# Design review: a three-helix minibinder against a DUF1659 domain protein

The target is a DUF1659 domain-containing protein from Eubacteriaceae, a family whose name marks its function as unknown. The sequence may be one domain of a longer protein.

Target sequence: MAVEANIISTKMQLKLNTGLDEKGKEIIKTKTYSNVKPDAKDQVIYDIASSLAVLQQHDLEEIHRVNDTILISME

The binder is a 93-residue minibinder. Its starting sequence is the first reference, the design each candidate must beat.

Starting binder sequence: SIEEQRRRDNRNARKFAKMVIADVQPWINMFQEAVRKGRKRRAEELKEKLRQIIGALRIRVALLAQLFGPLGVAPAQRELNRTIARLQGLIKQ

Structures and verdicts alike are computed here; no binding has been measured.

The site combines a helical face with a neighboring strand and loops. Target residues Val44, Ile45, Ile48, Leu52 and Leu55 make much of it hydrophobic, with Ser51 among them. Target Tyr33 adds an aromatic surface, Lys31 and Lys37 bring positive charge, and Asn35, Gln56 and Gln57 are polar.

The starting binder covers this site with helices 1 and 2. On helix 1, binder Phe16 sits against target Tyr33, Ile48 and Leu52, while Val20 and Val24 meet the leucines. Binder Asp9 and Asp23 form salt bridges with target Lys37 and Lys31. On helix 2, binder Leu67 and Phe68 cover the region around target Val36, and Ile53 lies against Val54 and Leu55. Helix 3 makes no listed contact with the target.

## V20L

Binder Val20, on helix 1, rests against target Leu52. This edit keeps the position hydrophobic but changes the shape of the side chain.

The candidate underperforms in silico, so the starting design remains the reference. Leu20 still meets target Leu52 and also reaches Leu55. The contacts do not explain the result: more hydrophobic contact comes with a poorer prediction.

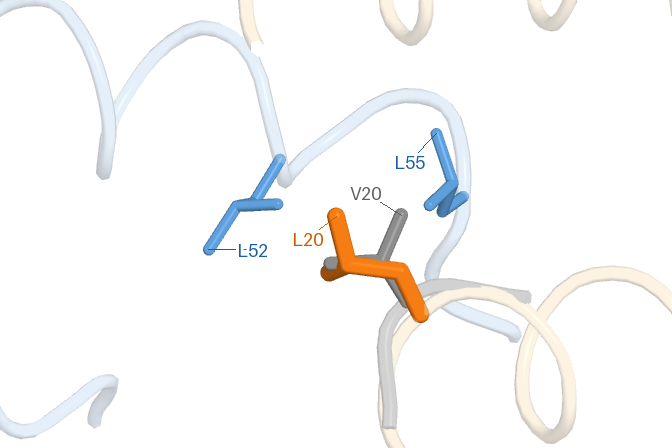
V20L in close-up with target Leu52 and Leu55; the old side chain is gray, the new one orange and the target residues blue. These views use one predicted model apiece and draw its polar contacts as dashes; the text goes by what most predictions agree on, which may be fewer bonds.

## F68E

Binder Phe68, on helix 2, lies against target Asn35 and Val36. The edit replaces its aromatic ring with a negatively charged side chain, near target Lys37.

In silico, this candidate underperforms the reference by a wide margin, and the edit is dropped. Glu68 makes only marginal contact with target Lys37. Elsewhere, binder Asn12 loses its hydrogen bond to target Asn35, Ile53 loses Val54, and Arg60 loses Ile48. A likely reason is that a charged side chain cannot replace the ring's hydrophobic contact with Val36.

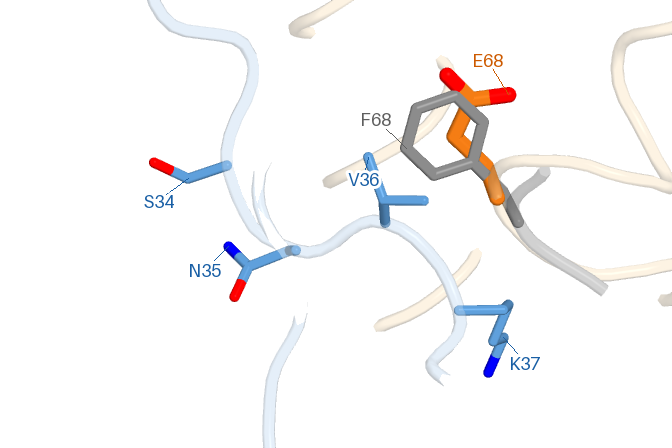
F68E in close-up, with target Ser34, Asn35, Val36 and Lys37.

## P26E

Binder Pro26 is on helix 1, at the edge of the interface, with only slight contact to target Gln57. The edit puts a longer, charged side chain there.

The candidate outperforms the starting design in silico, and P26E is carried forward as the new reference. Glu26 now makes firm contact with target Gln57. Nearby, binder Met19 gains Lys31, Trp27 gains Leu55, and Val20 trades Leu52 for Leu55; binder Ile53 loses Val54. The longer side chain's reach to a polar neighbor probably helps, though the surrounding shifts may contribute.

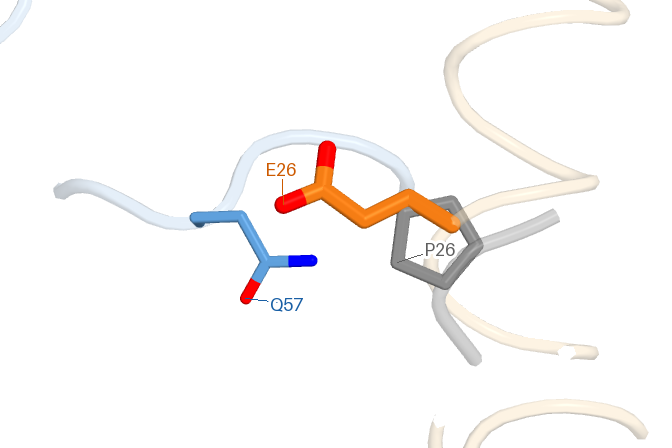
P26E in close-up, with target Gln57.

## T83L

Binder Thr83 is on helix 3, away from the target, and has no lasting contact with it. The edit exchanges a small polar side chain for a larger hydrophobic one.

Relative to the reference, the candidate performs about equally in silico, so P26E stays in place. Leu83 does not reach the target either. Binder Ala56 gains contact with target Ser51, but that brings no visible benefit. Distance from the interface is the likely reason the edit matters so little.

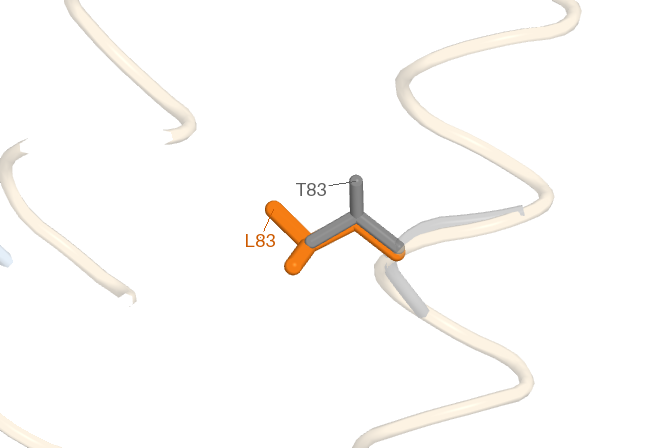
T83L in close-up, with no target residue near enough to be drawn.

## R82E

Next to that position on helix 3, binder Arg82 also lacks lasting contact with the target. The edit reverses its charge from positive to negative.

Neither design outperforms the other in silico, and the reference is unchanged. Glu82 makes no lasting target contact, and no other contact changes are listed. The charge reversal probably occurs too far from the site to have much influence.

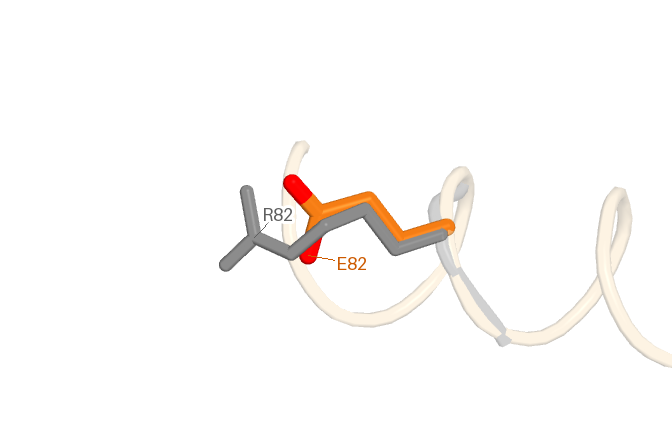
R82E in close-up, with no target residue near enough to be drawn.

## V20M

In the current reference, binder Val20 touches target Leu55. This edit installs a longer, more flexible hydrophobic side chain.

The candidate underperforms in silico, and Val20 is retained. Met20 contacts both target Leu52 and Leu55, and binder Phe16 gains Met12, while binder Trp27 loses Leu55. The extra flexibility of methionine may carry a cost that its added contacts do not repay.

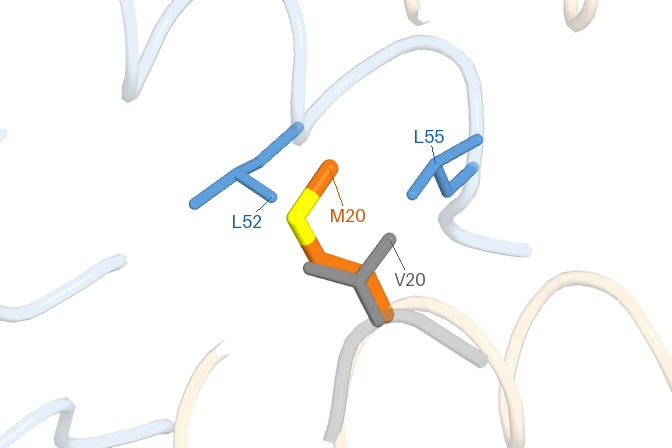
V20M in close-up, with target Leu52 and Leu55.

## F16Y

Binder Phe16, on helix 1, touches target Tyr33, Ile48 and Leu52. The edit keeps the aromatic ring and adds a hydroxyl group.

Set against the reference, this candidate underperforms in silico and is not carried forward. Tyr16 keeps all three contacts. Binder Ala56 gains target Ser51, while Leu67 loses Val44. The added polar group may be poorly suited to a largely hydrophobic setting, since no new hydrogen bond is listed for it.

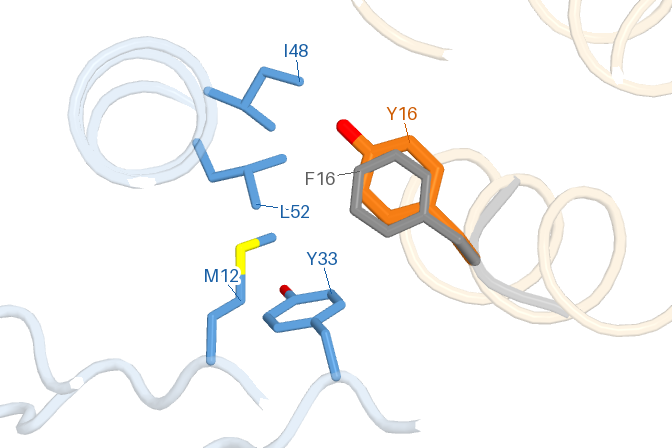
F16Y in close-up, with target Met12, Tyr33, Ile48 and Leu52.

## L57M

Binder Leu57, on helix 2, sits at the fringe of the interface, only just meeting target Leu55. The edit retains hydrophobic character in a more flexible side chain.

The two designs are roughly level in silico, and the reference keeps Leu57. Met57 has no lasting contact with the target. Since the original contact was so slight, losing it probably removes little.

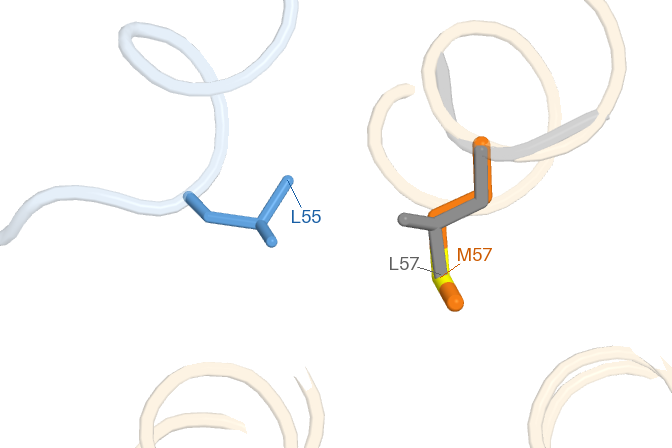
L57M in close-up, with target Leu55.

## R60I

Binder Arg60, on helix 2, touches target Asp47, Ile48 and Ser51, and its side chain hydrogen-bonds to the backbone of Asp47. The edit gives up that bond and the positive charge for a compact hydrophobic side chain.

This candidate outperforms the reference in silico. The new reference is therefore P26E+R60I. Ile60 meets target Ser51 and Leu52, while binder Ala56 and Ile59 both gain Ser51. Binder Trp27 loses Leu55, and Leu67 loses Val44. A hydrophobic side chain beside Leu52 is a plausible source of the gain, although several neighboring contacts change too.

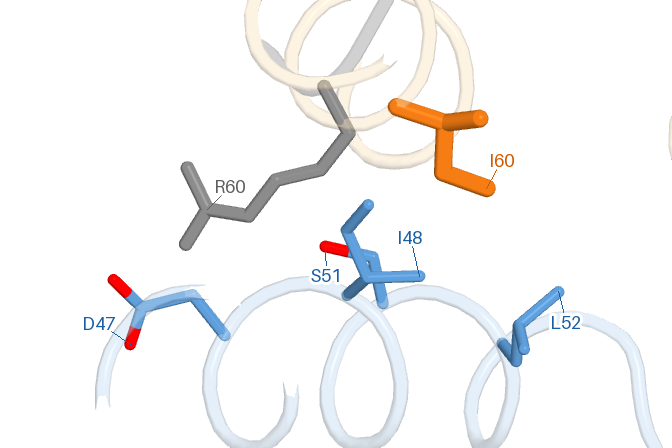
R60I in close-up, with target Asp47, Ile48, Ser51 and Leu52.

## W27Y

Binder Trp27, on helix 1, touches target Gln57, and its side chain hydrogen-bonds to the backbone of Leu55. The edit substitutes a smaller aromatic residue that can also form hydrogen bonds.

In silico the candidate matches the reference closely, so Trp27 stays. Tyr27 contacts target Leu55 and Gln57 and hydrogen-bonds to the backbone of Gln56 instead. Binder Glu26 loses Gln57. Both residues combine an aromatic ring with a polar group, which may explain why the exchange is tolerated.

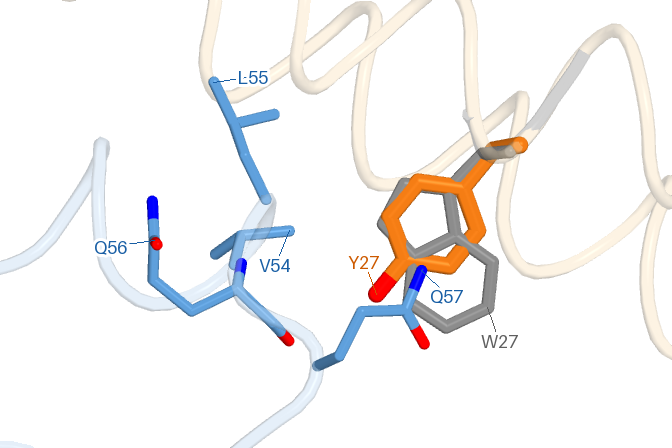
W27Y in close-up, with target Val54, Leu55, Gln56 and Gln57.

## V20I

Binder Val20 still touches target Leu55 in the new reference. Isoleucine enlarges the side chain while keeping valine's branch next to the backbone.

There is little to separate candidate and reference in silico, and Val20 remains. Ile20 keeps Leu55 and adds Leu52. The shared branching may explain why this edit is tolerated, whereas V20L and V20M, which lack that branch, underperform.

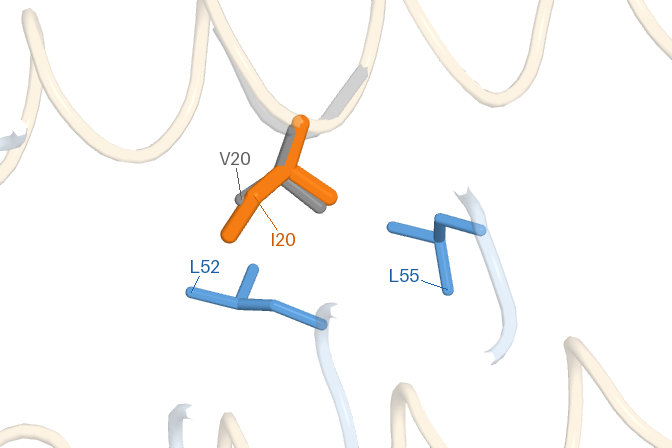
V20I in close-up, with target Leu52 and Leu55.

## E26M

Binder Glu26, carried forward earlier, touches target Gln57. The edit removes its negative charge but keeps a long side chain.

The candidate is on par with the reference in silico, and Glu26 is kept. Met26 also contacts Gln57. The negative charge therefore does not appear essential; a side chain that reaches Gln57 may be enough.

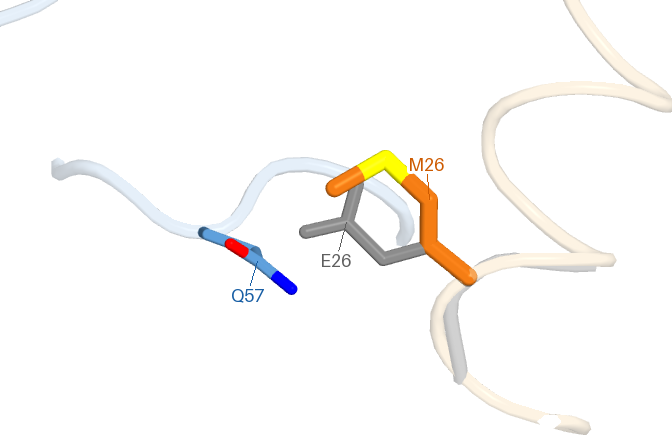
E26M in close-up, with target Gln57.

## V20W

Here binder Val20, with its contact to target Leu55, gives way to a large aromatic side chain.

The candidate underperforms in silico, leaving the reference unchanged. Trp20 touches target Tyr33, Leu52 and Leu55, but its neighbors shift. Binder Asp9 loses its salt bridge with Lys37, Asp23 loses contact with Leu55, and Phe16 trades Leu52 for Ser34 and Val36. The bulk of tryptophan probably disturbs an arrangement that the smaller valine allows.

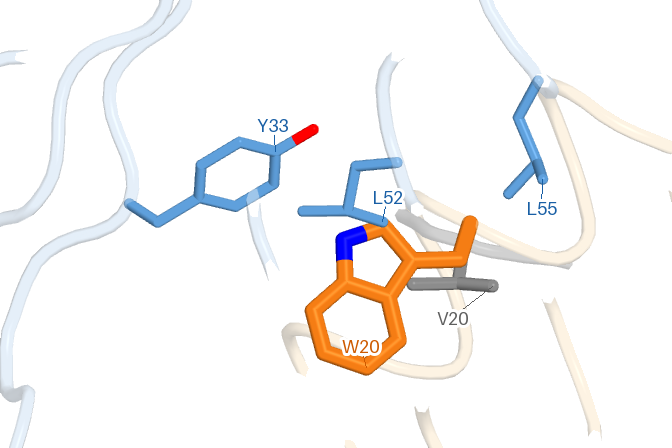
V20W in close-up, with target Tyr33, Leu52 and Leu55.

## L63V

Binder Leu63, on helix 2, lies against target Ile48. The edit shortens the side chain without making it polar.

The prediction is essentially level with the reference in silico, and Leu63 stays. Val63 retains Ile48, while binder Ile59 loses Ser51. Preserved hydrophobic contact is the likely reason this trimming is tolerated.

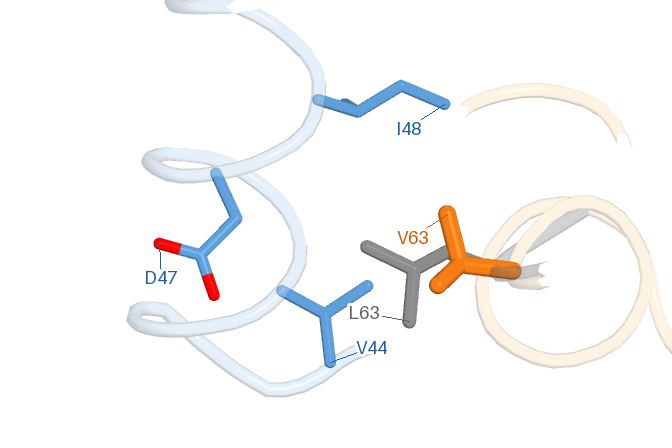
L63V in close-up, with target Val44, Asp47 and Ile48.

## V20Y

Binder Val20, again starting from its contact with target Leu55, is replaced by an aromatic residue carrying a hydroxyl group.

In silico, the candidate underperforms, and the edit is set aside. Tyr20 contacts only Leu55, as valine does, while binder Glu26 loses Gln57. The larger side chain gains no listed target contact, so its added bulk and polarity may be a burden here.

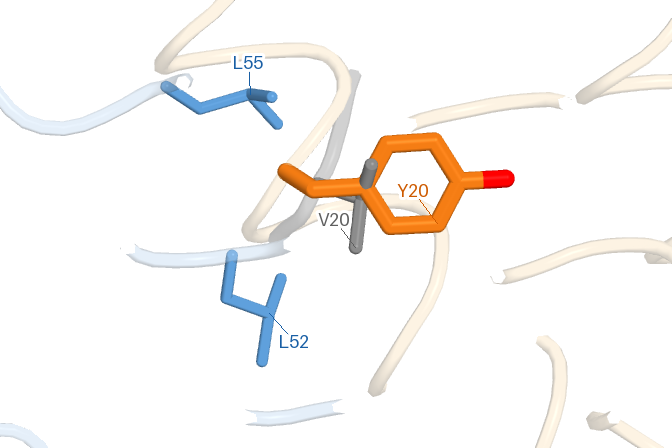
V20Y in close-up, with target Leu52 and Leu55.

## A56S

Binder Ala56, on helix 2, fits against target Ser51 and Val54. The edit adds a small hydroxyl group.

Candidate and reference perform alike in silico, so Ala56 remains. Ser56 keeps both contacts, and binder Trp27 gains Leu55. The modest change in size probably makes serine easy to accommodate, but no new hydrogen bond is listed.

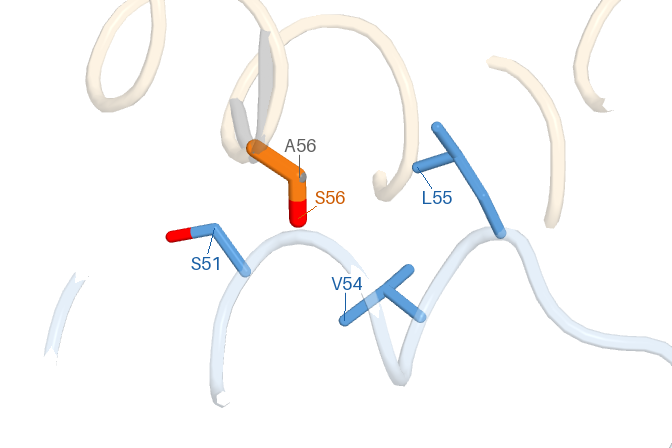
A56S in close-up, with target Ser51, Val54 and Leu55.

## The resulting design

The best design overall is P26E+R60I. It outperforms the starting design by a large margin in silico, and its predicted interface is confident.

Final binder sequence: SIEEQRRRDNRNARKFAKMVIADVQEWINMFQEAVRKGRKRRAEELKEKLRQIIGALRIIVALLAQLFGPLGVAPAQRELNRTIARLQGLIKQ

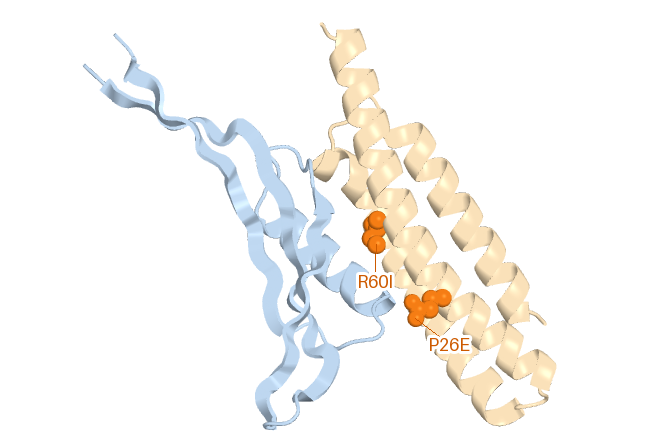
The whole final complex, with the target in pale blue, the binder in pale orange and the side chains changed from the start as orange spheres.

## What this target wants from a binder

The predictions favor two helices that bring hydrophobic side chains to the target's helical face and polar or charged ones to its edges. Binder Phe68 is the clearest anchor tested: glutamate there is strongly disfavored. At position 16, phenylalanine is preferred over tyrosine, even though tyrosine keeps the same direct contacts.

Position 20 favors valine or isoleucine, both branched next to the backbone. Leucine, methionine, tryptophan and tyrosine all fare worse, and extra contact with Leu52 does not rescue the first, second or third. Position 60 favors isoleucine over arginine, despite the lost hydrogen bond. Position 63 accepts leucine or valine, and position 56 accepts alanine or serine.

At the edge, position 26 favors glutamate over proline, with methionine an equal alternative. Reach toward Gln57 may matter, but removing proline from the helix could also contribute. Position 27 accepts tryptophan or tyrosine. Binder Asp9 and Asp23 offer charges that complement Lys37 and Lys31; they are sensible to keep, although neither was tested directly.

The tested edits at positions 82 and 83, away from the target, change little. The predictions advise against placing charge at position 68, adding bulk at position 20, or judging an edit by its number of contacts alone.